The target is Positive regulator of CheA protein activity, from Myxococcota.

Target sequence: MSVLHVLFRVGDAEYAIAADEVLQMESYDGATPVPNAAAHVAGIVQVRGRVVPVVDLRVRFNAPVRERTIDTRVVVAQRGERAVALLVDAAREVARLAPEQLKPPPPMVAAQSAGFVRAIAQVAGRMVMLIDLDRVVGEERLDGE

Starting antibody Fv, with each chain numbered sequentially: VH: QVQLQQSGAELVKPGASVKLSCKASGYTSPIFEVYWVKQRPGQGLEWIGEIISYFNLKNFNEKFKSKATLTVDKSSSTAYMQLSSLTSEDSAVYYCTREDDNIYWGQGTLVTVSA VL: DIQMTQSPASLSVSVGETVTITCRASENINNSLAWYQQKQGKSPQLLVYAASNLADGVPSRFSGSGSGTQYSLKINSLQSEDFGSYYCQHLLITPLTFGGGTKLEIK

Predicted structure:
């Protein structure tokens, strides 16, 4: 059958993450800065008593960083035993995508995404890019430990 | 094995509200999701809307956005649909559905709106 | 919203005949399409998912085909238990709209 995916927007592009990789979604009220963090790390937030790093996907994907709106969200994703909050411009839609609907990214997309995109799908005439969470998060910089 | 058990038939007056229930069991995903379908007598199927309580998301067919309110009680695995400002056009069988390893349907709840 | 146009609206056929029902989507739905059978007074039952995969327990005389915006359900050698109504539905993105249905009646 199909697999539920959360759709989200970063800049003018649309992305997806499998719903089973998502712990929750929250509105974004800013993050506590962390000294010497990578440029794409906006800081930390507390989610239900847990300290969770915030990865700004606008920065990570080299997209425009726009002012926060009512639509701005953090998608709290699971990476192994760790949670990471993905800061995105909007996340209000879901799509149902079967594995056979996922295609490899075209070479230009693969090159421009720096490996952050593991597949694409067409959803209602729109190209949606499925992220590779491991690549987006990076090897270990977020835990700093 | 997924099972969806719906509440019993309703006879209601125009202008009133009614709240229908759909109790789900046998699913293994932590993501609780249910969608609702309307079928008037002798007519086709209309998708009403869905609730994905895990993400606090609700999506509606625009036709039903002001008619239907969707909620979930996660502790009892029960989805609810409230229909407001009832008219004769709301007389129908209402199904709850869920996609899992199959697409499961409840048995339907007949709502009859009569003066 | 993606609209589903199903035809014909009704058919009157005899046992043993072959029937084809079609469904057209207003946009590419990338095989995200289900077919249902609904017998009088019963809930719909899944026949085909992902355009061409038979659901468990569905007789092999049923088959689904198509891609993009054009899809078909075929019933070979119709049996008496196959009479009823048939619906397509896309399952890509909300609203998950249905076709208008096809009533299959005995001739």

All structures and binding effects described here are predicted by computation, and none is measured in a laboratory.

We begin with VL Asn30Arg in CDR-L1, where the asparagine rests against target Gln101 and hydrogen-bonds to it through its own backbone. Predicted binding after the substitution is much weaker. The variant cannot be placed reliably on the target, so we can only suppose that a long, positive side chain fits poorly here. The starting design remains the current lead.

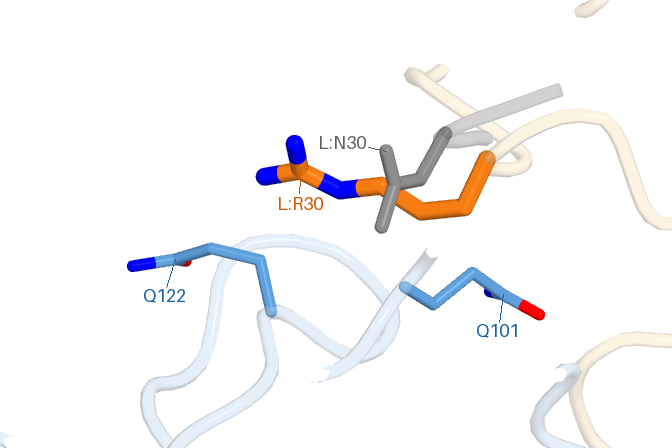
VL Asn30Arg, with the old side chain in gray, the new one in orange, and target Gln101 and Gln122 in blue. Here and below, any dashes link polar atoms that lie close in one sampled model; a bond that most other predictions lack is treated as absent in the text.

VH Glu33Ile replaces a CDR-H1 glutamate that forms a salt bridge with target Arg96. This variant's computed affinity probably sinks below that of the current lead. The isoleucine meets target Leu4 and the binder shifts: VH Glu99 pairs with Arg96 but stops packing against target Met1, while VH Phe55 leaves target Val6 and Ala19. The new contacts apparently do not make up for those lost, and Glu33 stays.

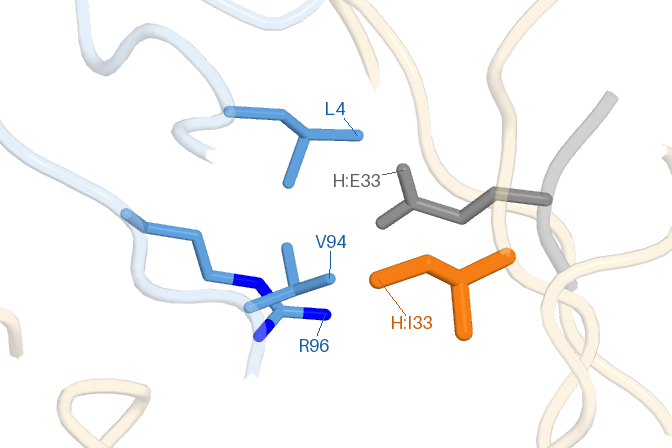
VH Glu33Ile beside target Leu4, Val94 and Arg96.

In CDR-H3, VH Asp100Tyr changes a residue that only grazes target Met1. With this substitution, the predicted affinity of the binder for the target falls. No dependable model of the complex emerges, and so faint an original contact does not explain the loss. The aspartate is retained.

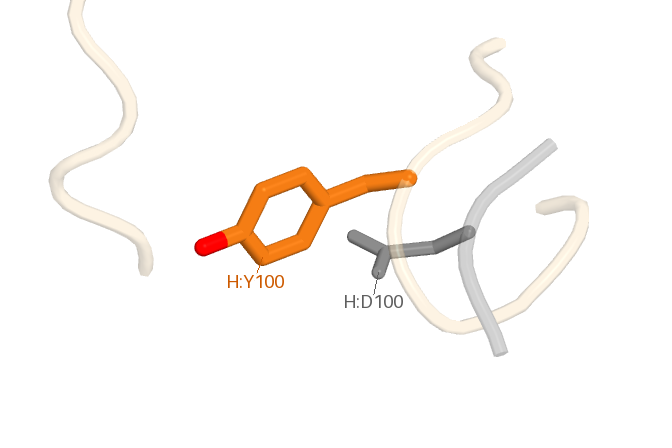
VH Asp100Tyr, with no target residue near enough to be drawn.

VH Asp101Tyr makes the same exchange next door, at another aspartate that just brushes target Met1. Modelled binding strength seems far lower than for the current lead, which stands. The variant's position on the target is uncertain. The aspartate may contribute through its charge or by shaping CDR-H3, since neither role requires close contact.

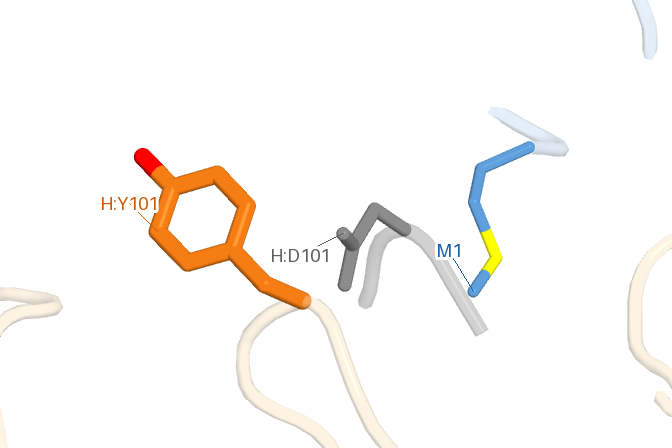
VH Asp101Tyr near target Met1.

VH Leu57Phe enlarges a CDR-H2 side chain that lies against target Met25. Binding after this substitution is predicted to be about the same. The ring keeps Met25 and also reaches target Arg92 and Val94, which suggests that there is room here but that leucine already supplies the useful hydrophobic contact. Leu57 is kept.

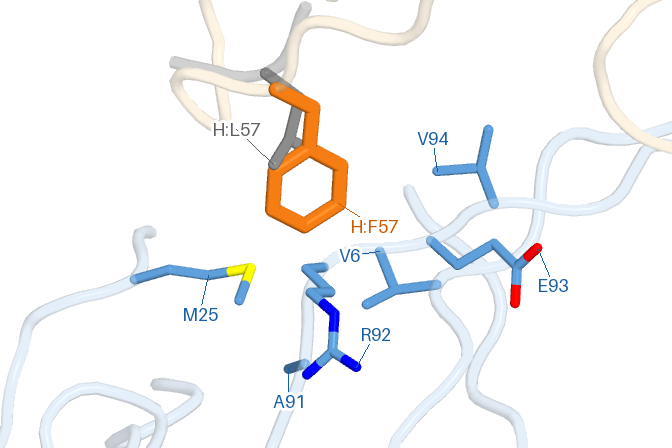
VH Leu57Phe among target residues including Met25, Arg92 and Val94.

VL Leu92Ala trims a CDR-L3 residue that packs against target Val123 and shares a backbone-to-backbone hydrogen bond with target Arg96. The variant's predicted affinity probably drops below that of the current lead, so leucine stays. There is no trustworthy bound structure to inspect. Alanine has the same backbone groups, which makes lost side-chain packing the likelier cause.

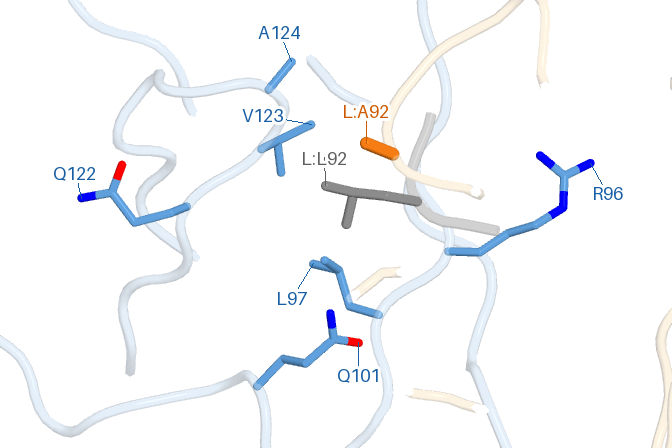
VL Leu92Ala with nearby target residues, including Arg96 and Val123.

Back in CDR-H2, VH Phe55Ile puts a branched aliphatic side chain in place of a ring that contacts target Val6, Ala19, Val22 and Met25. With Phe55Ile, the computed affinity rises. Isoleucine sits against target Gln24 and Met25. Elsewhere, VH Tyr54 gains a hydrogen bond to the target Ala19 backbone, and VH Glu99 gains a salt bridge to target Arg96. Glu99 also gives up a hydrogen bond to target Ser2, and VL Asn30 loses its backbone bond to target Gln101. The benefit may owe more to this resettling of the interface than to isoleucine's own packing. This variant becomes the current lead.

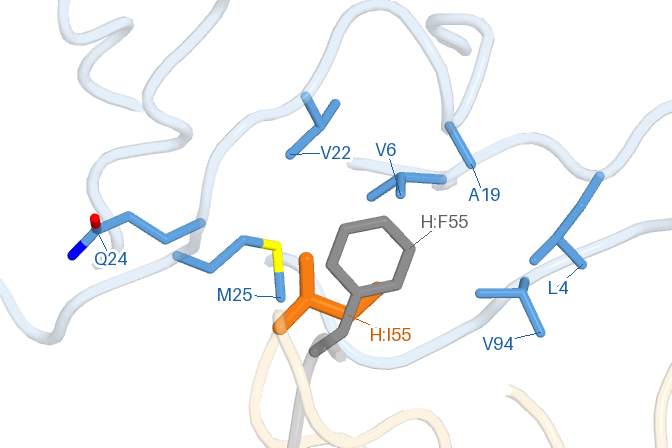
VH Phe55Ile facing target Val6, Ala19, Val22, Gln24 and Met25.

VL Leu92Tyr introduces an aromatic ring where leucine touches target Val123 and bonds to the backbone of target Arg96. Binding after this substitution is expected to be much weaker, and the current lead is unchanged. The binding arrangement cannot be predicted with confidence. As alanine is also unfavorable, the site plausibly needs a hydrophobic group close to leucine in size and shape.

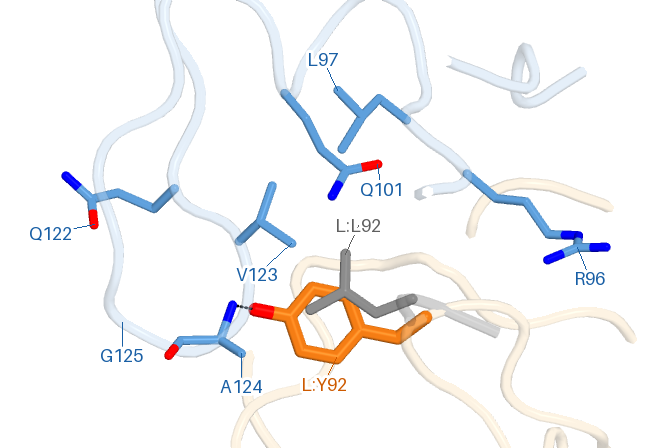
VL Leu92Tyr near target Arg96, Gln122 and Val123.

Further along CDR-L3, VL Leu96Tyr replaces a leucine that now makes only glancing contact with target Arg96. The variant's modelled affinity probably sinks below that of the current lead. Tyrosine does hydrogen-bond to Arg96, so the contacts alone do not account for the result. Perhaps accommodating a bulky, polar ring costs more than the bond returns. The leucine remains.

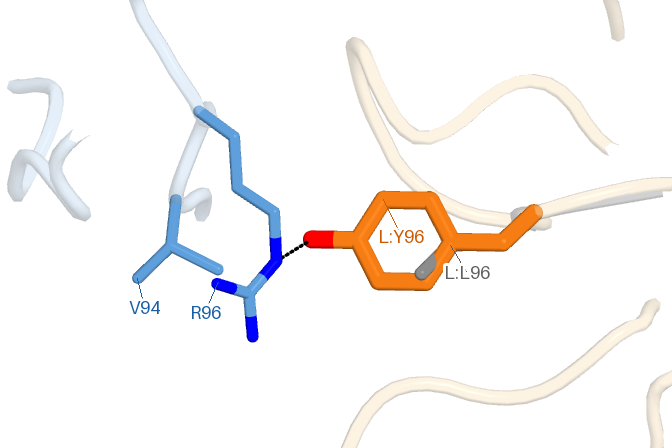
VL Leu96Tyr beside target Val94 and Arg96.

VL Asn30Arg now comes up in the background carrying VH Ile55, where the asparagine lies against target Gln101 and hydrogen-bonds to the target Gln122 backbone. Predicted binding strength seems far lower than for the current lead, again without a reliable placement. The same result in two backgrounds supports the idea that a compact, neutral amide suits this spot better than arginine. Asn30 is kept.

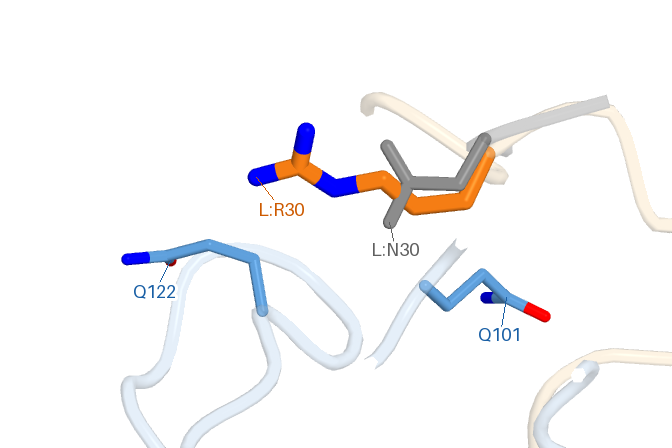
VL Asn30Arg next to target Gln101 and Gln122.

VL Ser32Glu lengthens a CDR-L1 residue that scarcely reaches target Ser2 and Arg96, and gives it a negative charge. With Ser32Glu, the binder's predicted affinity rises. The glutamate hydrogen-bonds to Ser2, probably because it spans a gap that serine cannot, and its charge may also suit the nearby Arg96. The substitution joins VH Phe55Ile in the current lead.

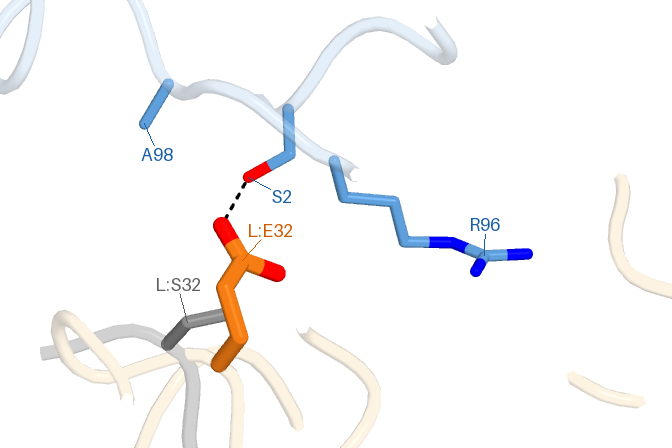
VL Ser32Glu with target Ser2, Arg96 and Ala98.

VH Ile55Phe restores the original ring at a position where isoleucine now contacts target Val22 and Gln24. Computed binding after this reversal is about the same. Phenylalanine recovers its contacts with target Val6, Ala19, Val22 and Met25. Isoleucine's earlier advantage thus appears to depend on context, since either residue serves once VL Glu32 is present. The current lead keeps Ile55.

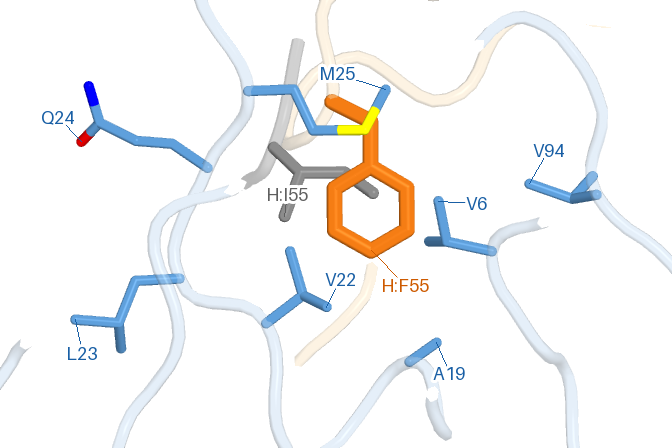
VH Ile55Phe among target Val6, Ala19, Val22, Gln24 and Met25.

VL Glu27Tyr alters a CDR-L1 residue that skims target Ala124 and Gly125. This variant's predicted affinity probably stays level with that of the current lead. Tyrosine packs against both residues, VH Ile55 gains contact with target Leu23 and a backbone-to-backbone bond with target Met25, and VH Leu57 reaches target Val6. Meanwhile, VL Asn30 loses its bond to the target Gln122 backbone. The gains and the loss may cancel, and the substitution is not carried forward.

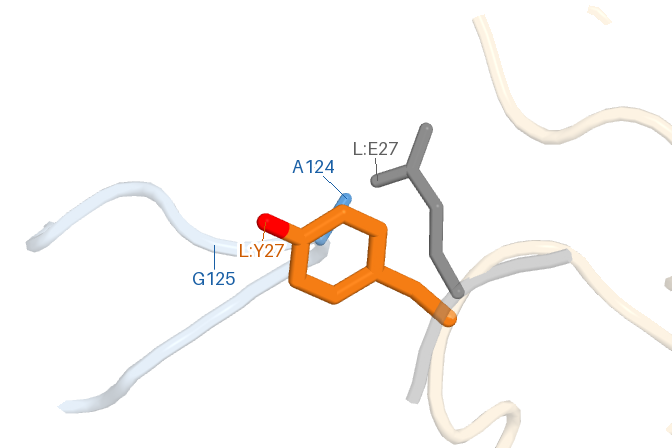
VL Glu27Tyr beside target Ala124 and Gly125.

VL Leu92Arg brings a positive charge to the position that rests on target Val123 and pairs with the backbone of target Arg96. With Leu92Arg, the modelled affinity falls steeply. No credible bound arrangement is found, but a charged group would plausibly be a poor partner for valine and could be repelled by Arg96. Leucine stays, having fared better than smaller, aromatic and charged replacements.

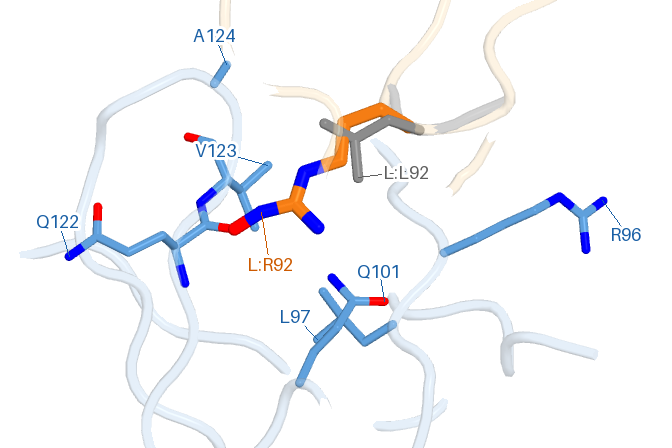
VL Leu92Arg with surrounding target residues, including Arg96 and Val123.

VH Tyr54Leu removes the CDR-H2 tyrosine that hydrogen-bonds to the target Ala19 backbone. Computed binding strength seems level with that of the current lead. Leucine makes no such bond and only brushes target Val22, Leu23 and Gln24. The tyrosine's bond may therefore be worth little overall, as can happen when polar groups must give up water to pair. The current lead is unchanged.

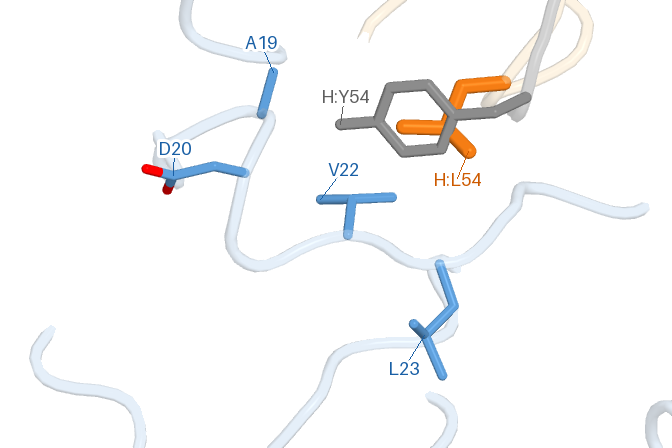
VH Tyr54Leu near target Ala19, Asp20, Val22 and Leu23.

VL Glu32Leu puts a hydrophobic side chain in place of the glutamate that hydrogen-bonds to target Ser2. Predicted binding after this substitution is much weaker. Leucine lies against target Arg96, but its side chain can neither bond to Ser2 nor complement a positive charge. This suggests that glutamate's value lies in its polar, acidic tip more than its bulk, and Glu32 is retained.

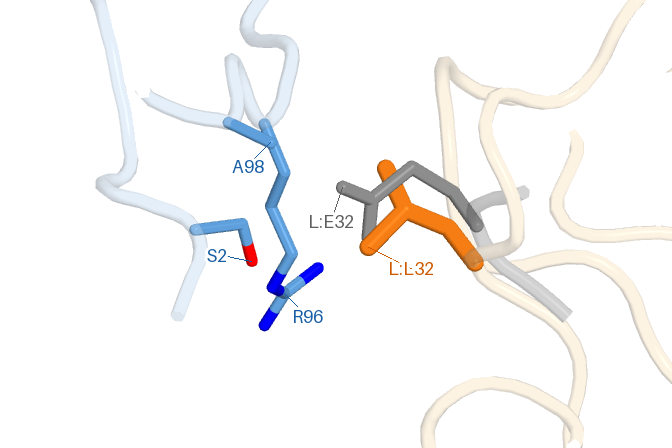
VL Glu32Leu with target Ser2, Arg96 and Ala98.

VH Tyr54His exchanges the tyrosine bonded to the target Ala19 backbone for a smaller, polar ring. The variant's predicted affinity probably rises above that of the current lead. Histidine hydrogen-bonds to the backbones of target Ala19 and Val22 and packs against target Leu23, while VH Glu99 gains contact with target Met1. Its compact ring seems able to combine backbone bonding with close packing, which neither tyrosine nor leucine manages in this background. The substitution is adopted.

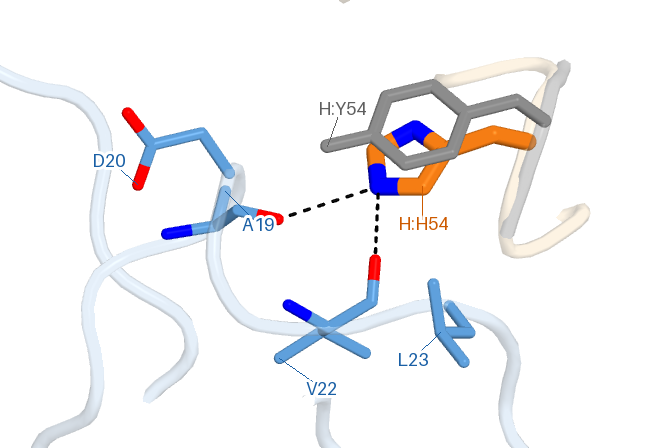
VH Tyr54His beside target Ala19, Asp20, Val22 and Leu23.

The best design overall carries VH Tyr54His, VH Phe55Ile and VL Ser32Glu. It is predicted to bind far more strongly than the starting design, and its interface is modelled with confidence.

Final sequence: VH: QVQLQQSGAELVKPGASVKLSCKASGYTSPIFEVYWVKQRPGQGLEWIGEIISHINLKNFNEKFKSKATLTVDKSSSTAYMQLSSLTSEDSAVYYCTREDDNIYWGQGTLVTVSA VL: DIQMTQSPASLSVSVGETVTITCRASENINNELAWYQQKQGKSPQLLVYAASNLADGVPSRFSGSGSGTQYSLKINSLQSEDFGSYYCQHLLITPLTFGGGTKLEIK

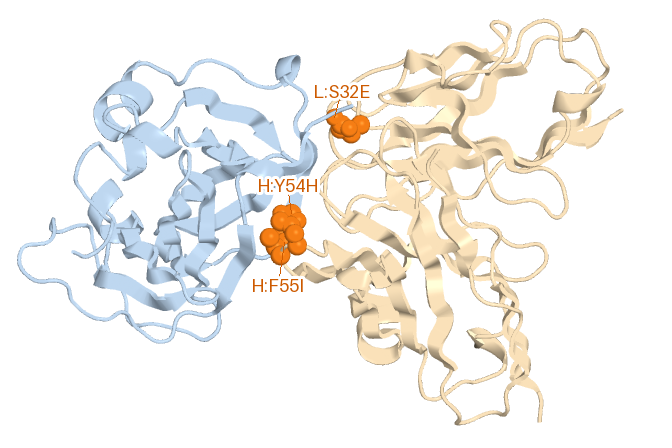
The whole final complex, with the target in pale blue, the binder in pale orange, and side chains that differ from the start as orange spheres.

For this target, the predictions favor an acidic surface around target Arg96 and the target's N-terminus. VH Glu33 and Glu99 form salt bridges with Arg96, while VL Glu32 lies against it and hydrogen-bonds to target Ser2. VH Glu99 and VL Tyr49 cover target Met1. Beside this region, the preferred residues are leucine at VL 92, which joins VL Ile93 against target Val123, and asparagine at VL 30, next to target Gln101 and Gln122.

Along the target stretch from Ala19 to Met25, the predictions favor histidine at VH 54 to engage the backbone, with hydrophobic neighbors for packing. Shape seems less critical for these neighbors: VH 55 accepts isoleucine or phenylalanine, and VH 57 accepts leucine or phenylalanine.

The predictions argue against swapping the glutamates at VH 33 or VL 32 for hydrophobic residues, placing arginine at VL 30, or making VL Leu92 smaller, aromatic or positive. They also disfavor tyrosine at VL 96, VH 100 and VH 101, even though the residues it replaces have little direct contact with the target. Extra contacts alone do not reliably raise predicted affinity, so each side chain should match the charge, polarity and available space of its site.